Substitution analysis of a minibinder against a Streptomyces methyltransferase DNA binding domain protein

The target was the methylated-DNA-[protein]-cysteine S-methyltransferase DNA binding domain-containing protein from Streptomyces.

Target sequence: MSEELPAYAERVLDAAERIPPGRVMTYGDVAEWLDEGGPRQVGRVMALYGGAVPWWRVVRSDGRPLPGSERRALEHYRTESTPLRETATGEQRLDMRRARWDGRDGGSGPGGRDEAHI

Starting binder sequence: HRTLRTVLEAAADLTPEEFLEHRESRLSEARELFKEEAGGGEDWKRDLRELKRDFQKLKQAFLAFKRELNQ

Here is the predicted structure of the unmutated complex.
């Protein structure tokens, strides 16, 4: 079981790991960020291999915590101070307007990136 | 580079029951994503069947991995 994952799967998992704590992306956001595939292809990778990365940071656009894993996802969101909101029915959801990451690493500006090999 | 073993190692803390619970959550999520993107064709159903087969392989690999850890 030492096979390398498919190259596309690695790209998706790397993207998920780059989402900052307290931020999320939708499956479509990840696909756009990679400029490859769509929400379906990202979803497939997350379903198979997402356990290896901060899977709670990749979500659907409606901001619902992963169904069936809501408690674990909410614990992560609380720990990371990810913005949450309450629906009219009292359900906890991500506040997507505040939580959604724009895909920028938060550097100090053009050319201000941290070094890849520190 | 990640390998299948790296993925399994990230799940090492889970019991088999917890692993399967996460699997069902992820399959349910994938089903909804596949249906939303479908343009009325049958392709999403085929993709879901393939995903389920891949999950069965992953489940077997996880169980073997857990036996290896608990020896």
């Amino acid at each position: 079981m030492s096979e390398e994952l498919p190259a596309y799967a690695e790209r998706v998992l790397d993207a998920a790991e780059r989402i900052p704590p307290g931020r999320v992306m939708t499956y479509g956001d990840v696909a756009e960020w990679l400029d490859e595939g769509g929400p379906r292809q990202v979803g497939r990778v997350m379903a198979l291999y997402g356990g290896a990365v901060p899977w709670w940071r990749v979500v659907r656009s409606d901001g619902r915590p992963l169904p069936g894993s809501e408690r674990r996802a909410l614990e992560h969101y609380r720990t990371e101070s990810t913005p949450l909101r309450e629906t009219a029915t009292g359900e906890q959801r991500l506040d997507m307007r505040r939580a959604r990451w724009d895909g920028r690493d938060g550097g100090s500006g053009p050319g201000g990136r941290d070094e890849a090999h520190i | 580079h990640r390998t299948l073993r790296t993925v399994l190692e990230a799940a090492a803390d889970l019991t088999p029951e917890e692993f399967l619970e996460h699997r069902e959550s992820r399959l349910s999520e994938a089903r909804e994503l596949f249906k939303e993107e479908a343009g009325g064709g049958e392709d999403w159903k085929r993709d879901l069947r393939e995903l389920k087969r891949d999950f069965q392989k992953l489940k077997q690999a996880f169980l073997a991995f857990k036996r290896e850890l608990n020896q």

All structures and binding outcomes described here were computed, and none was tested by experiment.

The first mutant introduced R2Y and K59F into the starting binder. R2, in the N-terminal loop, formed salt bridges with target E10, D14 and E17 and contacted L5 and L13; K59, in helix 3, had no stable target contact. The model indicated improved binding, and this mutant became the parent sequence. Y2 lay against target L13, D14 and V53 and hydrogen-bonded to E17, while F59 stayed off the interface. An aromatic ring may suit this partly nonpolar patch, although the two substitutions were not separated.

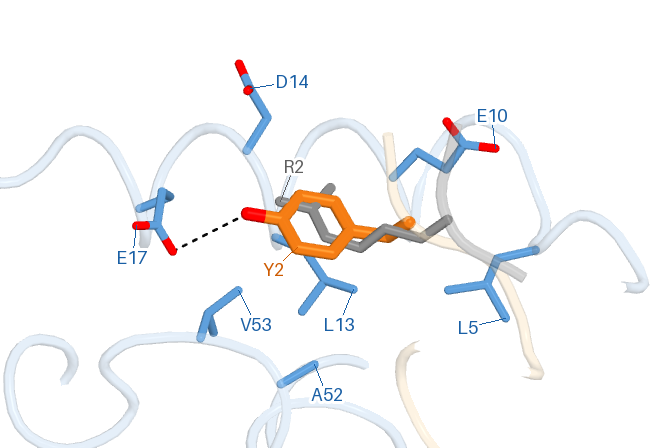
R2Y near target L5, E10, L13, D14, E17 and V53, with the old side chain gray, the new one orange and target residues blue. The close-ups each come from a single predicted structure, whose polar contacts are dashed; only those that persist from model to model count as bonds in the text.

The next mutant combined L4I (helix 1), L33Y and E37M (helix 2) and L58M (helix 3). L4 shared a backbone hydrogen bond with target E3, L33 touched target Y27, E37 met target P39 and R40, and L58 grazed target L48 and Y49. With these applied, predicted binding was greatly reduced, and the parent sequence was kept. I4 added contacts with target M1 and L5, Y33 spread onto target P39 and R40, and M37 lost R40. Crowding at position 33, or removal of an acid beside that arginine, may have been responsible.

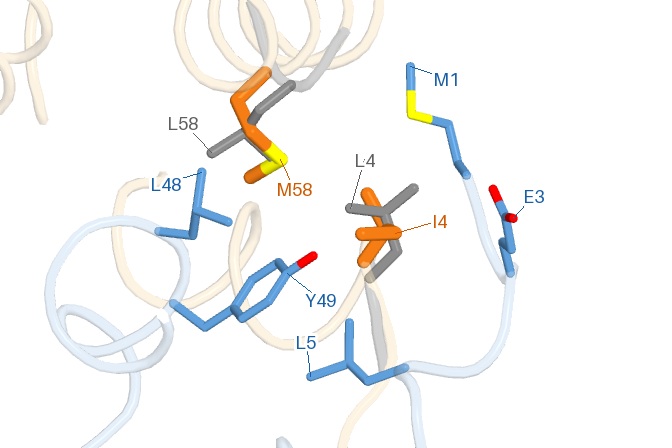
L4I and L58M with target M1, E3, L5, L48 and Y49.

R23Q replaced a helix 2 arginine that had no persistent target contact. The binder ended up binding better in the model, and the substitution was carried forward. Q23 made no stable contact in this structure either, so the contacts did not explain the gain.

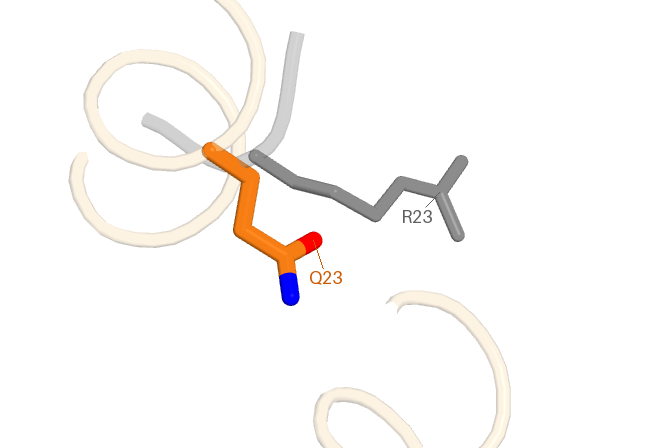
R23Q, with no target residue close enough to be drawn.

A10S in helix 1 was tested with S25A, R26H and A38S in helix 2. A10 touched target A52, S25 hydrogen-bonded to the target P67 backbone, R26 lay across target M46, A47 and L66, and A38 brushed target R40. The model indicated impaired binding, and the mutant was dropped. A25 lost the hydrogen bond, as did binder H22 with target R72, while H26 kept the arginine's neighbours. The shorter, mostly neutral histidine may have filled that site less well, but its effect was not isolated.

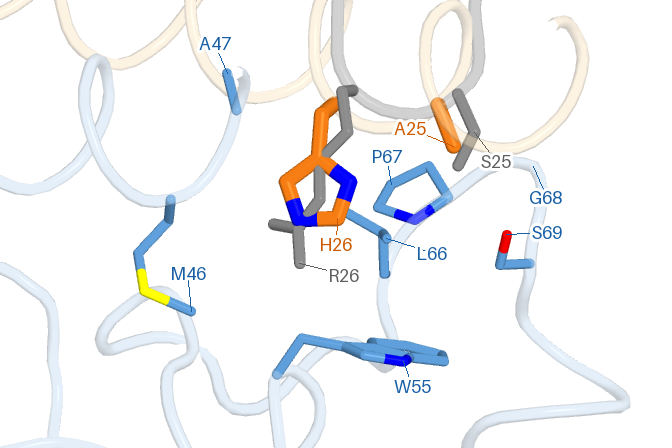
R26H and S25A with target M46, A47, W55 and L66 to S69.

S25A was then combined with A12R, L48F and K52E. Of the four binder residues replaced, only S25 engaged the target, at P67 and G68. With these applied, predicted binding was enhanced, and all four entered the parent sequence. A25 rested on target L66 and G68, and the other three remained off the interface. Binder R26 left target L66, reached G50 and hydrogen-bonded to the M46 backbone, while binder F34 gained target R44. Helix 2 may have settled more favorably, and S25A seemed unlikely to have caused the preceding loss by itself.

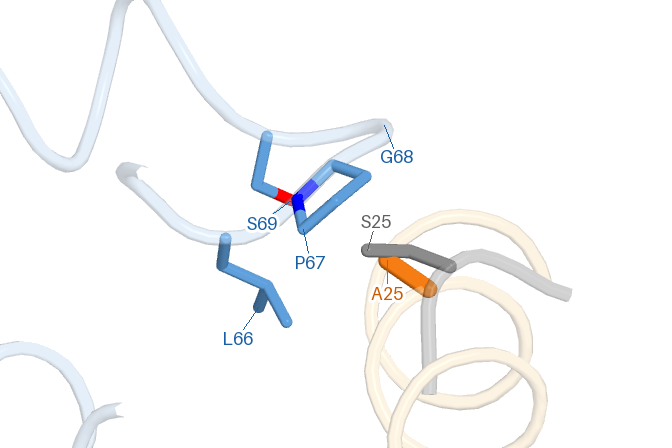
S25A beside target L66, P67, G68 and S69.

Y2D and R26Y replaced the tyrosine lying on target L13, A52 and V53 and the arginine lying on target M46, A47 and G50. The binder was predicted to bind far worse, and neither was retained. D2 made no stable contact, plausibly because nearby target acids repelled it. Y26 reached target W55 and L66 but exchanged the M46 backbone hydrogen bond for one to W55. Either change could have driven the loss.

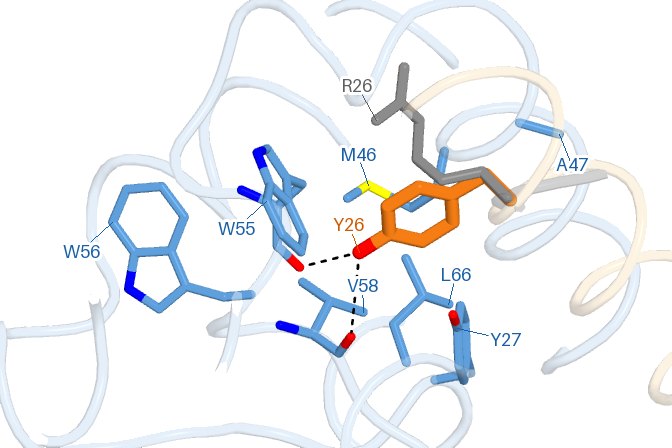
R26Y with target Y27, M46, A47, W55 and L66.

Another mutant carried H1N, L4H, L14W and E36D. H1 hydrogen-bonded to target E4 and E10, L4 paired with the target E3 backbone, loop residue L14 had no stable partner, and E36 formed a salt bridge with target R60. Model output showed impaired binding, and the parent sequence stood. H4 added hydrogen bonds to target S2 and Y49, and D36 kept its bridge, but N1 only grazed target E10. Weaker attachment of the N-terminus to the target's acids was one possible cause.

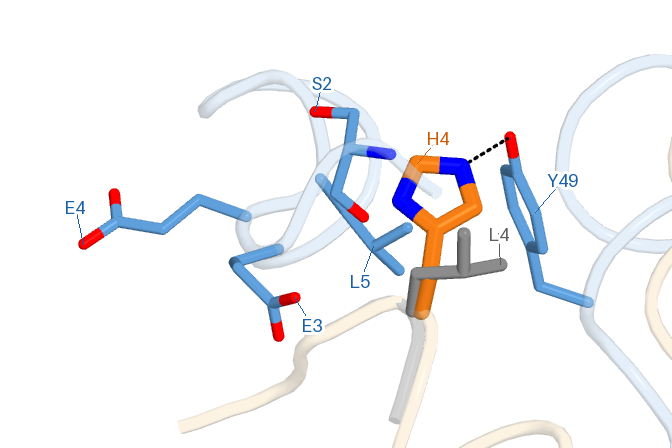
L4H with target S2, E3, E4, L5 and Y49.

H22M removed a helix 2 histidine that hydrogen-bonded to target R72. With it applied, predicted binding was maintained, and the parent sequence was unchanged. M22 touched target W55, S69 and R72, and binder E21 formed a salt bridge with R72, perhaps offsetting the lost bond.

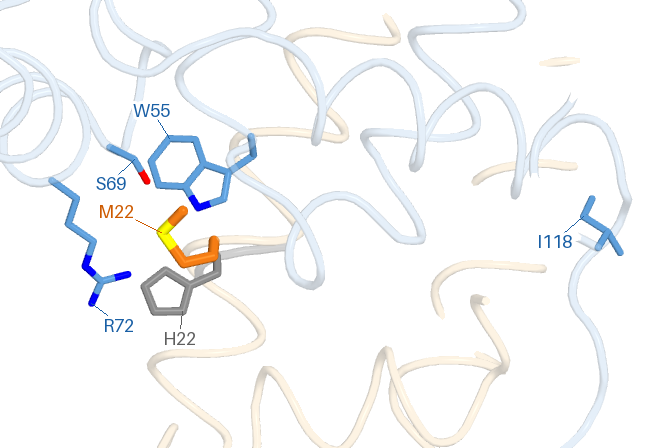
H22M with target W55, S69, R72 and I118.

H22D placed an acid at the same position, facing target R72. The binder was expected to bind about as well as before, and the substitution was not adopted. D22 formed a salt bridge with that arginine, apparently an even trade for the histidine's contacts.

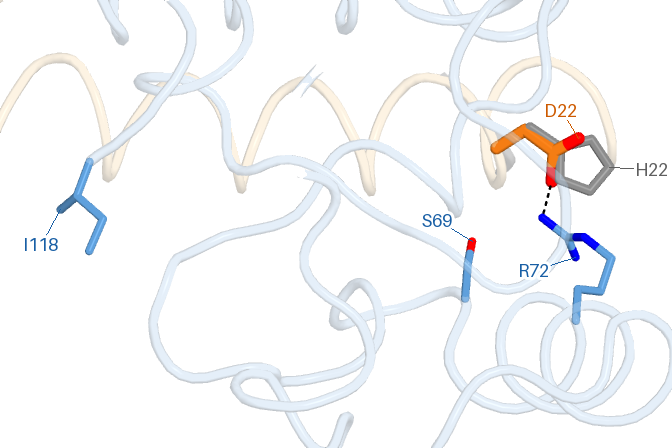
H22D with target S69, R72 and I118.

E36W replaced the helix 2 glutamate paired with target R60. The model indicated essentially unaltered binding, and E36 was kept. W36 only brushed target P39, suggesting that the lost salt bridge had contributed little.

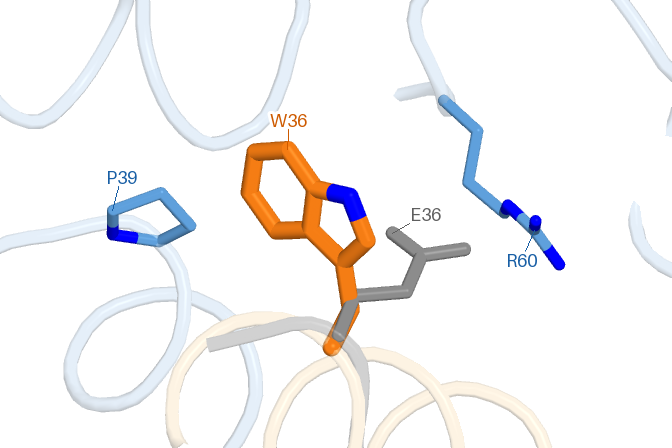
E36W with target P39 and R60.

Y2N was paired with E32D in helix 2. Y2 contacted target L13, A52 and V53, whereas E32 scarcely reached target R60. With both applied, modelled binding was maintained, and neither was carried forward. N2 retained only target L13, and D32 formed a salt bridge with target R60. Either the ring was dispensable or the new bridge compensated for it.

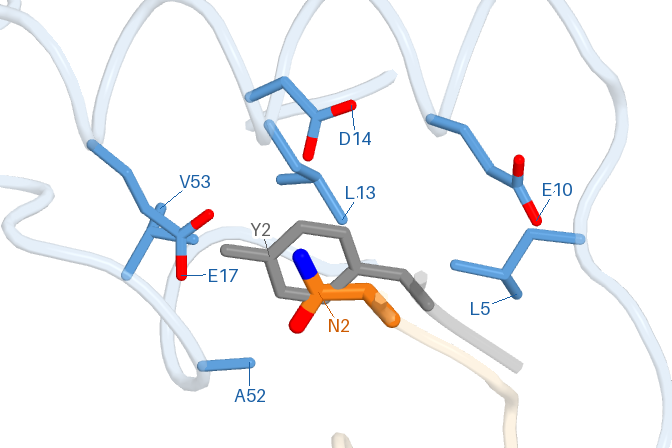
Y2N with target L13, A52, V53 and the acids E10, D14 and E17.

L4R changed the residue whose backbone bonded to that of target E3. In the prediction the binder ended up binding about as well as before, so L4 stayed. R4 kept the bond and added a salt bridge to the same glutamate, which may have been too solvent-exposed to help.

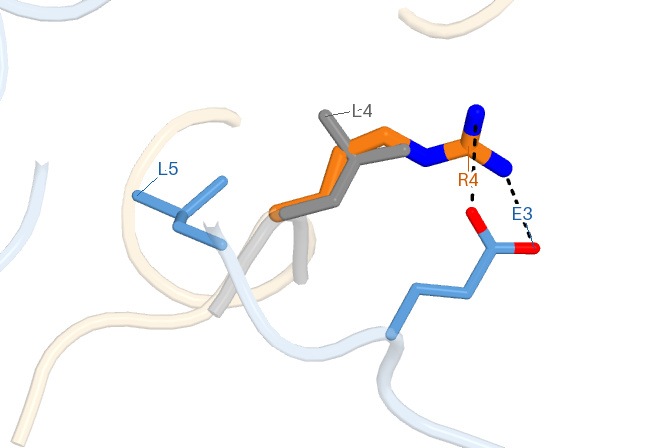
L4R with target E3 and L5.

L14V shortened a loop residue with no lasting target contact. Model output showed about the same binding, and the parent sequence was retained. V14 also stayed off the interface. Binder Y2 lost target A52 and binder H22 lost its hydrogen bond to target R72, implying that neither interaction was essential.

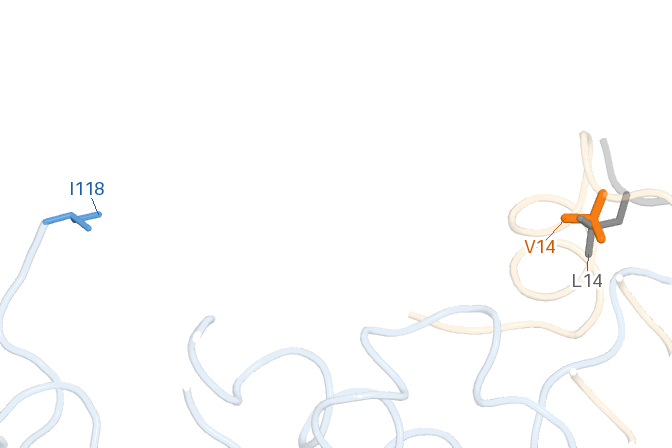
L14V with target I118.

H22N, R26H, E52K and D54E were introduced together. H22 bonded to target R72 and R26 to the target M46 backbone; in helix 3, E52 had no partner and D54 formed a salt bridge with target R44. With these applied, predicted binding was sharply reduced, and the mutant was discarded. N22 and E54 preserved their polar contacts, but H26 lost target M46 and G50, and binder E29 lost its hydrogen bond to target Y27. Disruption around position 26 was a likely, though unisolated, cause.

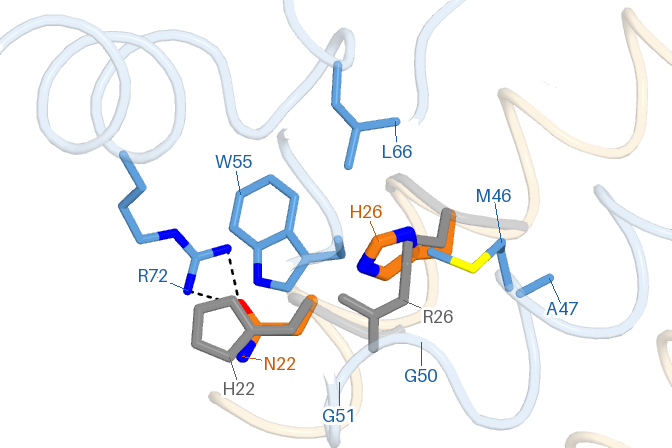
R26H and H22N with target M46, A47, G50, W55, L66 and R72.

A further mutant combined L4Y, H22Y, L33H and F55W. The first three positions contacted target E3, R72 and Y27, respectively, and F55 in helix 3 grazed target L48. The binder ended up binding far worse in the model, and none was kept. Y22 moved onto target G50, G51, W55 and L66, H33 extended to target P39 and R40, and binder R26 lost target G50 and its bond to M46. Y22 may have displaced that arginine, although a ring at position 33 could also have been unfavorable.

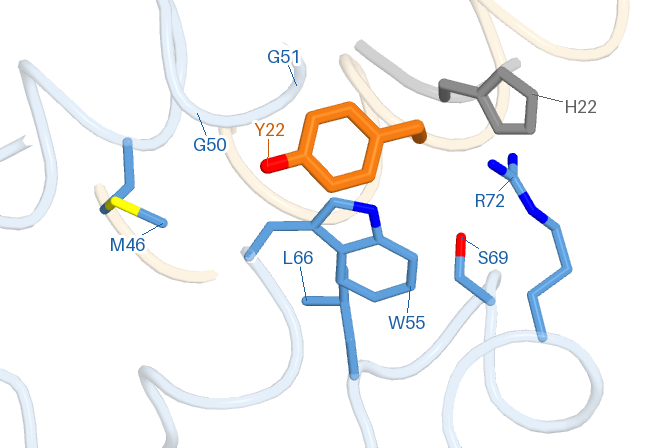
H22Y with target M46, G50, G51, W55, L66 and R72.

H1R, Q23W, R26T and E29Q followed. In the parent sequence, H1 bonded to target E4 and E10, Q23 now bonded to the target A47 and L48 backbone, R26 held target M46, and E29 contacted target Y27, R60 and L66. The model indicated impaired binding, and the set was rejected. W23 and Q29 preserved the existing contacts, but R1 paired only with target E4 and T26 reached only target A47. Threonine was probably too short to replace arginine, though the other substitutions may have contributed.

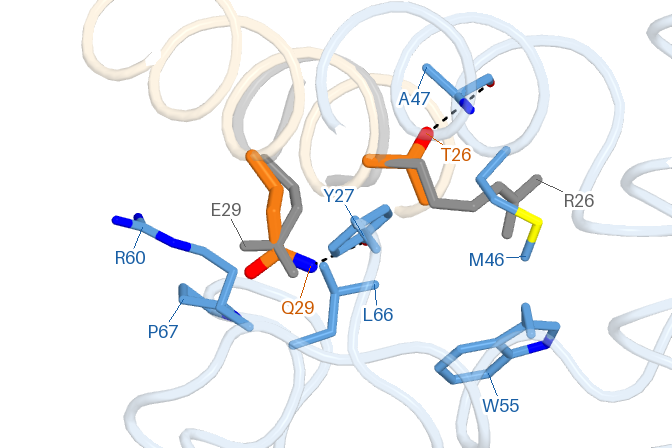
E29Q and R26T with target Y27, M46, A47, R60 and L66.

A10L, R26S, E36H and D54E altered residues that contacted target A52, M46, R60 and R44, respectively. With these applied, computed binding was greatly reduced, and the parent sequence stood. L10 and E54 kept their partners, H36 lost its salt bridge, and S26 touched only target A47. Because losing that bridge had been tolerated in E36W, truncation of R26 was the likelier cause, although added bulk at positions 10 and 54 could not be excluded.

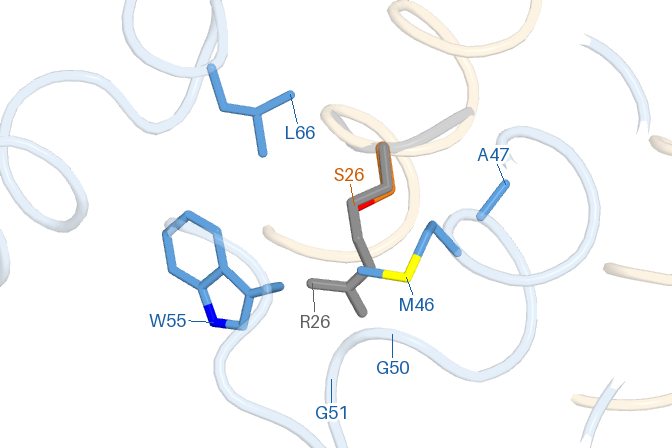
R26S with target M46, A47, G50, G51, W55 and L66.

The best design overall carried R2Y, A12R, R23Q, S25A, L48F, K52E and K59F. It was predicted to bind far better than the starting binder, with a confidently modelled interface.

Final binder sequence: HYTLRTVLEAARDLTPEEFLEHQEARLSEARELFKEEAGGGEDWKRDFRELERDFQKLFQAFLAFKRELNQ

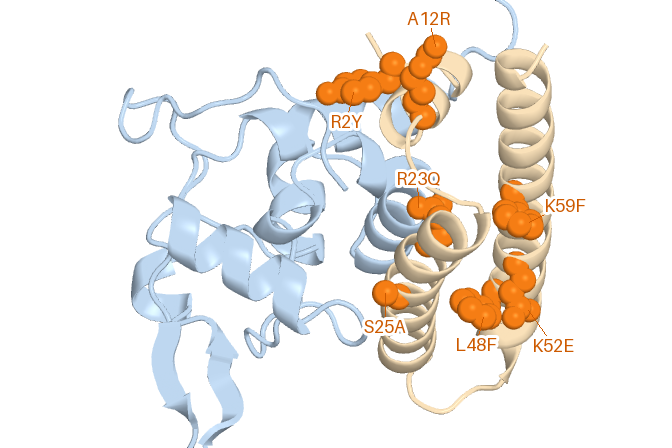
The final complex, with the target pale blue, the binder pale orange and side chains that differ from the start as orange spheres.

Taken together, the predictions favored a binder that laid helix 2 across target Y27, R40, M46 to G50 and L66 to G68. Arginine appeared best suited to binder position 26, where its long side chain could lie along the target helix and hydrogen-bond to its backbone. Every mutant that replaced it, with histidine, tyrosine, threonine or serine, ranked lower, although none changed it alone. Around it, the favored binder had glutamine at 23, the only substitution shown to help by itself, a small alanine at 25, glutamate at 29 and leucine at 33 against target Y27, and phenylalanine at 34 against target R40 and R44. Binder helix 3 met those two arginines with the acids D47 and D54, and used L51 and L58 to cover target L48.

At the binder N-terminus, the predictions favored histidine at 1 against the target's acids, an uncharged residue such as tyrosine at 2, and a backbone hydrogen bond from position 4. Binder positions 4, 14, 22 and 36 tolerated the single substitutions tried, and new salt bridges at 4 and 22 brought no predicted gain. The changes to avoid, all inferred from combined substitutions, were replacement of R26, an acid at position 2, a ring at 33 and a tyrosine at 22 that might crowd the arginine's site.